The target is a STAS/SEC14 domain-containing protein from Nisaea.

Target sequence: MPDYAPHGNYEIALDPRYDHVIRVAASGSVNIEMLRIHNDRTNEIVEGFRGRPYGMVCDFNGGMIMTPDAEDAWIRSAASRVARGWSAVAYHFDDTADYRSMVRAQVTRVFDSIGVPWFEAADETSALAWVLEQLGQSTGT

Starting minibinder: MPRPRLTKATARLIAAGLRRMSTDELDEFYAEVVRREAPYGPSDALDEFVRAYVDVVEERARR

This is the structural model for those sequences.
Amino acid sequence: MPDYAPHGNYEIALDPRYDHVIRVAASGSVNIEMLRIHNDRTNEIVEGFRGRPYGMVCDFNGGMIMTPDAEDAWIRSAASRVARGWSAVAYHFDDTADYRSMVRAQVTRVFDSIGVPWFEAADETSALAWVLEQLGQSTGT
Amino acid sequence: MPRPRLTKATARLIAAGLRRMSTDELDEFYAEVVRREAPYGPSDALDEFVRAYVDVVEERARR
């Protein structure tokens, strides 16, 4: 049981004000099982975009850390998303974030590997603004 | 209320990621962990992390 259970917490939802922005909040350790759940929920939302450009805003907080296996799994599962419209991702750390320099190294390695444009923002408001700017420049929706 | 101190489980998780980090990232992360743990004083978990860090540094120094 514990070997297959998610070890962290996450929330994923469509932004209520901006119809092509996915909001993610993650904390705690992120293993392969957590990544699978995240990917399933993301895929459900992304199917609704029908290939139109979209962005993502990530809030990384608490003791959020990916295992090396989860990092690799994220790269593999997300590789097709750029081709399917993933145009921007911004992330930020809140005051509760631990280990942010490792997390920064992990997530930027993932984003660089799949080729999605990314930005580390000072806060949620700045992250959202950057993503919206990227989507406006894409104007394919 | 206070930030939880490093556990052995967490020390092992972060240790597993050290070899993927560049030297600059590794040194920054090491300083971050040591700074956050300093108020708690010595612990077996911190010692385990420090040993893992030193192992990576020494491996890289051997060329």

All structures and outcomes here are computed, with each design judged by a score for its predicted interface rather than by experiment.

The first step, V33W in the binder's second helix, scores far below the starting design, which remains the template. V33 has no steady contact with the target, yet with tryptophan the complex cannot be placed confidently. There may be too little room for so large a ring.

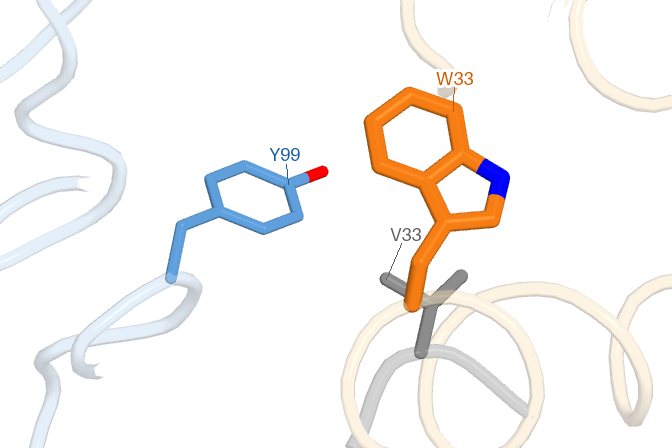
V33W is shown near target Y99, with the old side chain gray, the new one orange and target residues blue. Throughout, dashed lines are the polar contacts of just the one model drawn; some don't hold up in repeat predictions, and the text doesn't count them.

R20E, in the first helix, also ranks far worse. The arginine forms salt bridges with target E71 and D72, rests against P68 and R109, and makes hydrogen bonds involving the backbone at both. Glutamate leaves no reliable binding pose, probably because it brings negative charge to an acidic patch.

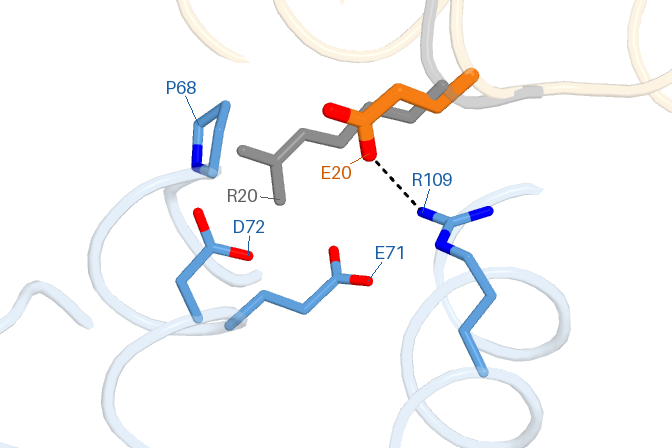
R20E is shown with target P68, E71, D72 and R109.

M21L, in the loop after the first helix, scores above the template and replaces it. Both side chains lie against target M102, while binder I14 loses its contact with that residue. The contacts do not explain the gain, though the less flexible leucine may fit more snugly.

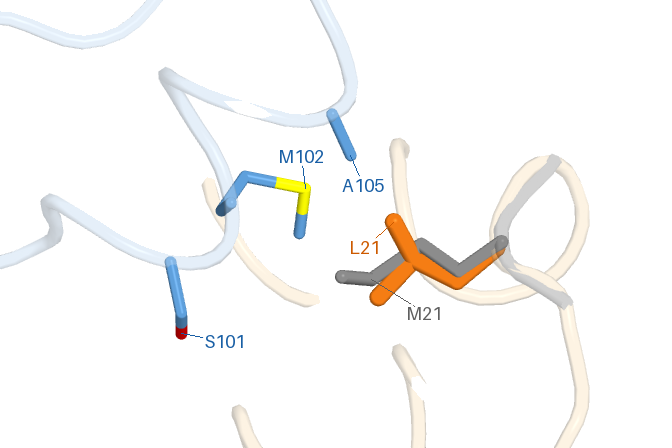
M21L is shown with target S101, M102 and A105.

R3M, in the N-terminal loop, is inferior by the score and is dropped. The arginine's salt bridge to target D98 gives way to a glancing touch. Weaker contact with that aspartate may account for the decline.

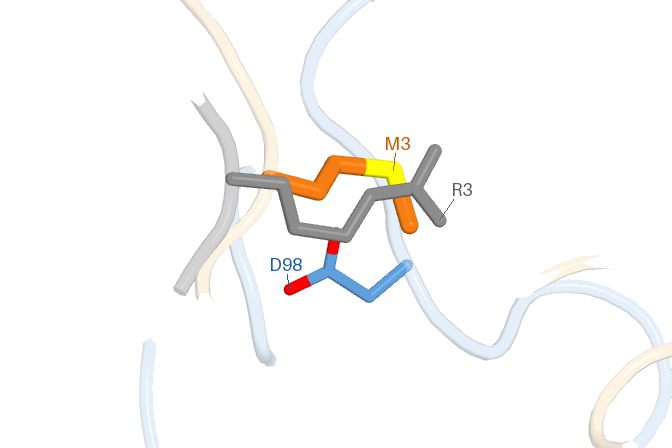
R3M is shown beside target D98.

D27S, in the second helix, ranks about level with the template, which stays. Neither side chain holds a contact with the target, so removing this charge appears to matter little.

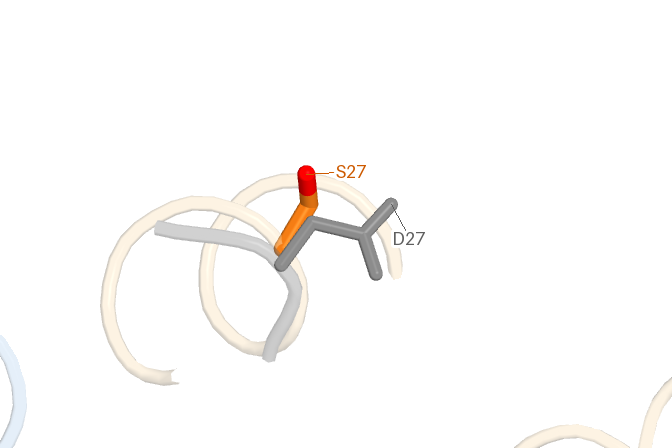
D27S is shown with no target residue close enough to draw.

With R20D the design scores far below the template. As with glutamate, the arginine's salt bridges to target E71 and D72 become impossible and no confident pose emerges. Both acids fail here, which points to charge repulsion.

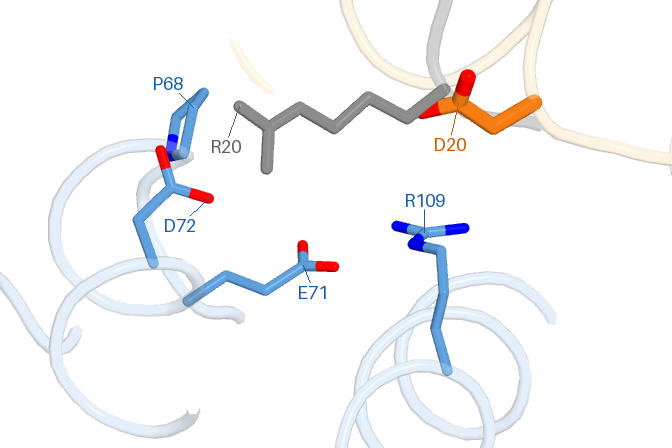
R20D is shown with target P68, E71, D72 and R109.

R20H ranks worse and is set aside. Histidine keeps the packing on target P68 and the backbone hydrogen bond to R109, and binder V33 now reaches target Y99. However, both salt bridges go, along with the bond to P68's backbone and the packing on R109. A short, mostly neutral side chain seems less harmful than an acid but cannot do arginine's job.

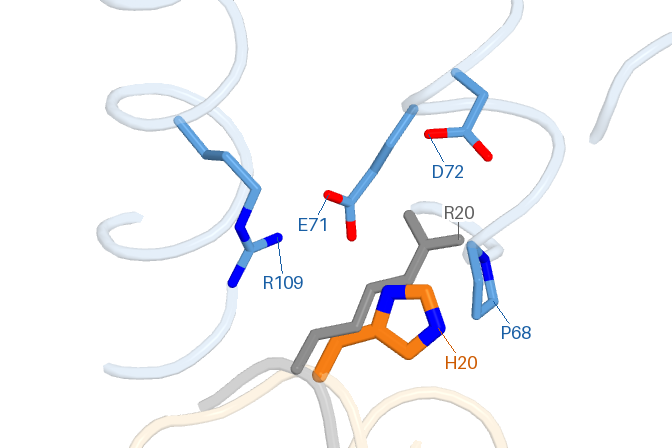
R20H is shown with target P68, E71, D72 and R109.

L13N, in the first helix, scores below the template. Leucine lies against target I65 and T67, whereas asparagine keeps T67, loses I65 and hydrogen-bonds to S29. The new polar bond apparently does not repay the lost hydrophobic contact.

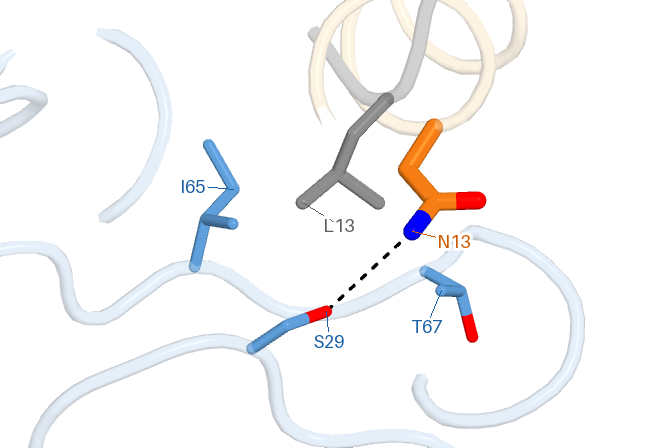
L13N is shown with target S29, I65 and T67.

L21W is far inferior by the score. Where leucine sat against target M102, tryptophan leaves the binder without a dependable placement. Its ring is probably too bulky for this loop position.

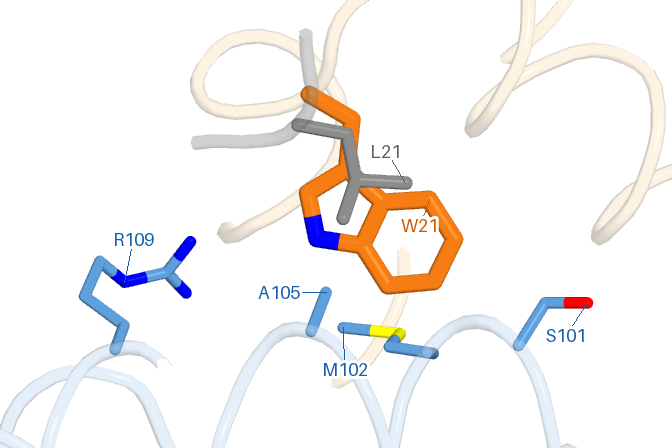
L21W is shown with target S101, M102, A105 and R109.

R35E, in the second helix, ranks better and joins M21L in the template. Neither residue makes steady contact with the target, so the contacts offer no explanation. A longer-range effect of reversing the charge is possible, since the target carries a net negative charge but has basic residues such as R100 and R104 at the site.

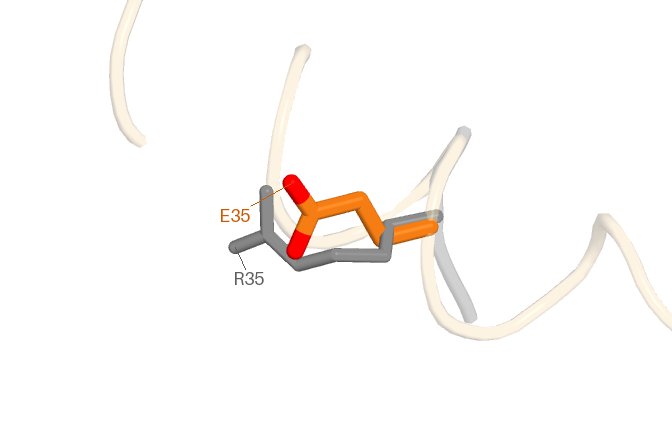
R35E is shown with no target residue near enough to draw.

G17N, in the first helix, scores far above the template and is carried forward. Glycine only grazes target P68 and M102. Asparagine packs against both and hydrogen-bonds to Q106 and the backbone of M66. Elsewhere, binder E32 gains a bond to the backbone of target Y99, and binder V33 settles against that tyrosine. The amide seems to fill a gap while satisfying the polar groups around it.

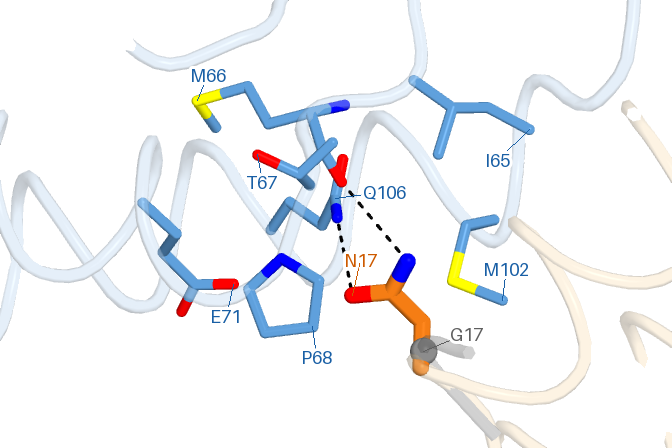
G17N is shown with target M66, P68, M102, Q106 and their neighbors.

E32L, in the second helix, ranks worse and is not kept. Glutamate lies against target Y99 and hydrogen-bonds to the backbone of Y99, R100 and S101, as well as to the S101 side chain. Leucine cannot make these bonds and merely brushes S101. Binder E28 also loses its packing on target S101 and its salt bridge to R104, suggesting that E32 anchors this stretch of helix.

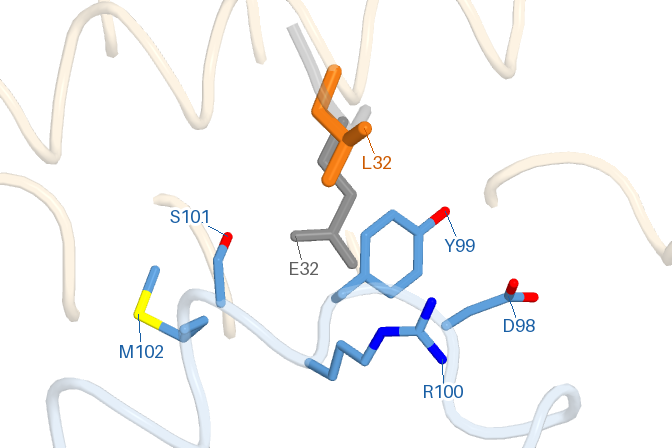
E32L is shown with target residues D98 through M102.

E32R falls far below the template in score. Arginine holds no steady target contact, and binder E28 loses the same interactions as before. The target's backbone NH groups probably call for a hydrogen-bond acceptor, while arginine offers donors and a positive charge near target R100.

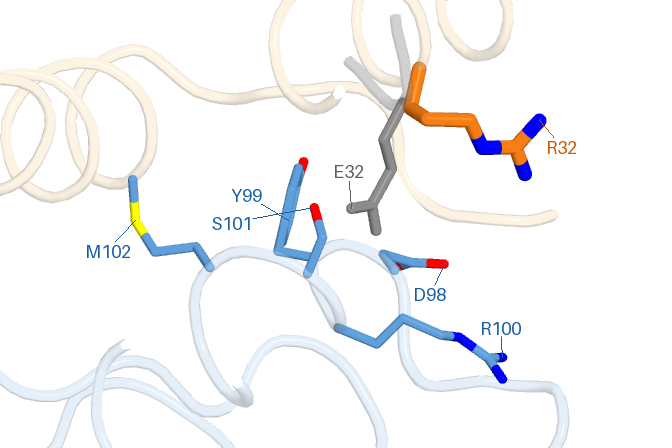
E32R is shown with target residues D98 through M102.

R3L scores about the same as the template, which is unchanged. By now R3 packs on target D98, forms a salt bridge with it and bonds to the backbone of T96. Leucine retains only the packing. Binder E28 also loses its salt bridge to target R104, and binder E32 sits near the like charge of target D98. Position 3 may need contact with D98 more than charge, although the earlier methionine was tried on a different template.

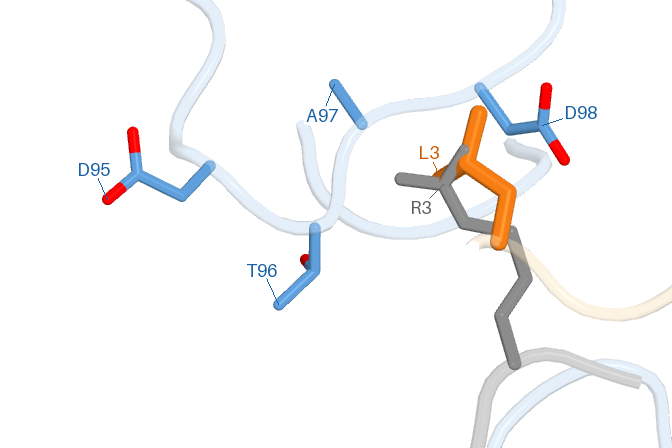
R3L is shown with target D95, T96, A97 and D98.

L46F, in the third helix, makes no real difference to the ranking and is not adopted. Neither leucine nor phenylalanine engages the target, and the binder seems to tolerate the larger side chain.

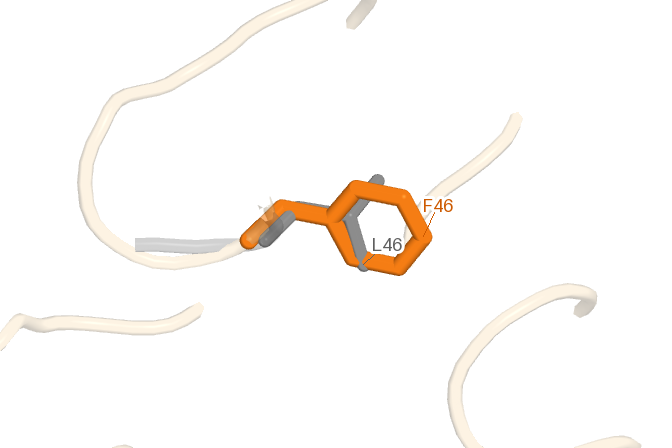
L46F is shown with no target residue within drawing range.

L21I ranks far worse than the template. Isoleucine still touches target M102, but neighboring binder R20 loses its bond to the backbone of target P68 and its packing on R109. Branching next to the backbone may shift this loop and disturb the arginine, so equal size and hydrophobicity do not guarantee an equal fit.

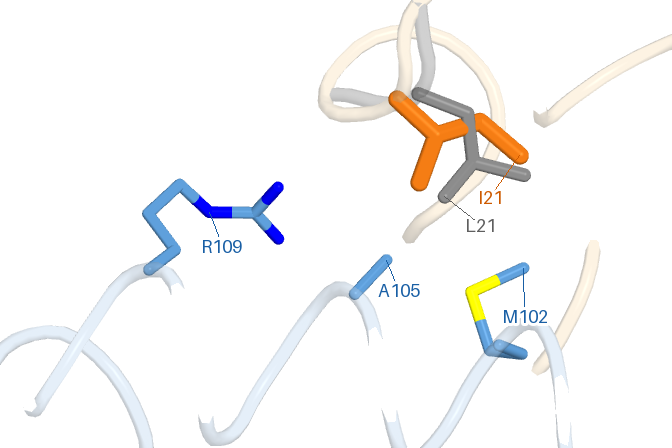
L21I is shown with target M102, A105 and R109.

L21Q is inferior by the score, though less severely. Leucine's packing on target M102 becomes faint contact with S101, M102, A105 and R109. Binder I14 regains target M102, but binder R20 no longer packs on target R109 and binder E28 loses its salt bridge to target R104. A polar amide seems poorly suited to this hydrophobic spot.

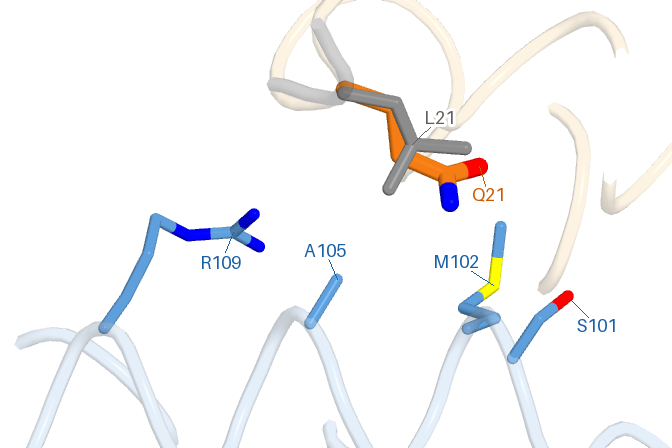
L21Q is shown with target S101, M102, A105 and R109.

F29R, in the second helix, scores far below the template. Phenylalanine nestles against target Y99 and M102, and with arginine the predicted pose becomes unreliable. Burying a charge between these nonpolar surfaces is likely costly.

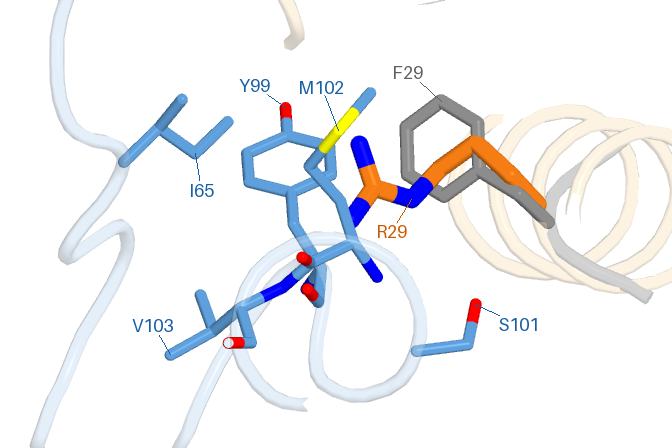
F29R, laid onto the earlier design's pose, is shown with target I65, Y99, S101, M102 and V103.

N17W ranks far worse and is discarded. Tryptophan touches more of the target, spreading over P68, E71, M102, A105, Q106 and R109 and hydrogen-bonding to E71, while binder I14 regains target M102. Yet the asparagine's bonds to target M66 and Q106 vanish, binder L13 leaves target I65, and binder L21 leaves target M102. The ring probably wedges the surfaces apart, so its extra contacts come at its neighbors' expense.

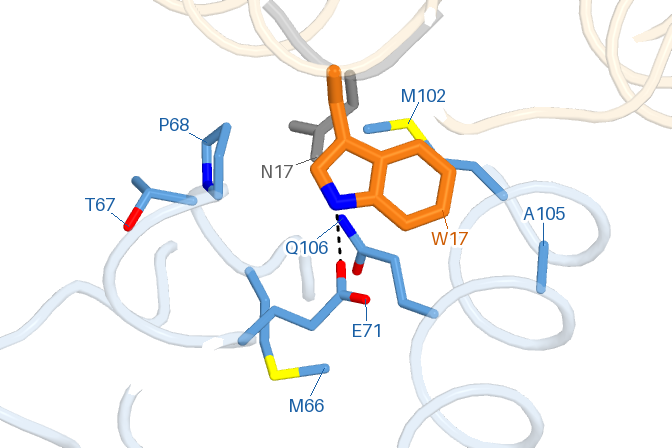
N17W is shown with target M66, P68, E71, M102, Q106 and their neighbors.

The best design overall is G17N/M21L/R35E, which scores far above the start and has a confidently predicted interface.

Final minibinder: MPRPRLTKATARLIAANLRRLSTDELDEFYAEVVEREAPYGPSDALDEFVRAYVDVVEERARR

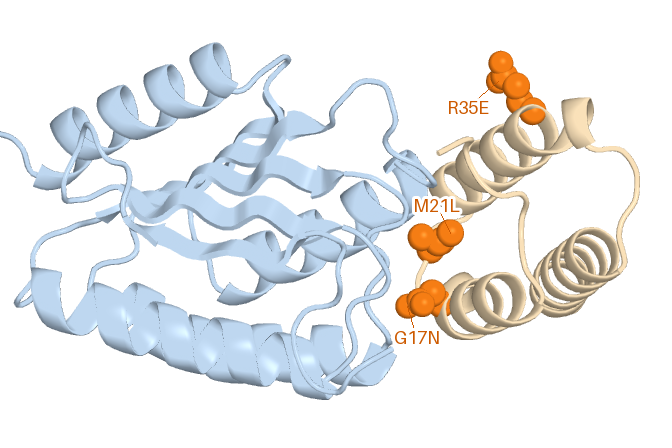
The final complex is shown with the target pale blue, the binder pale orange and the side chains of G17N/M21L/R35E as orange spheres.

Against this target, the predictions favor a hydrophobic center flanked by well-matched polar groups. Binder L13 covers target I65 and T67, binder F29 covers target Y99 and M102, and binder position 21 does best with leucine against target M102. Three polar positions appear to secure this center: asparagine at 17 for target Q106 and the M66 backbone, arginine at 20 for target E71 and D72, and glutamate at 32 for the target backbone from Y99 to S101. Glutamate is also preferred to arginine at 35, for unclear reasons, while position 3 accepts leucine and positions 27 and 46 tolerate the changes tried.

The predictions disfavor tryptophan at binder positions 17, 21 and 33, isoleucine at 21, and polar or charged replacements at 13, 21 and 29. They also argue against giving up R20 or E32, above all for a residue of the opposite charge.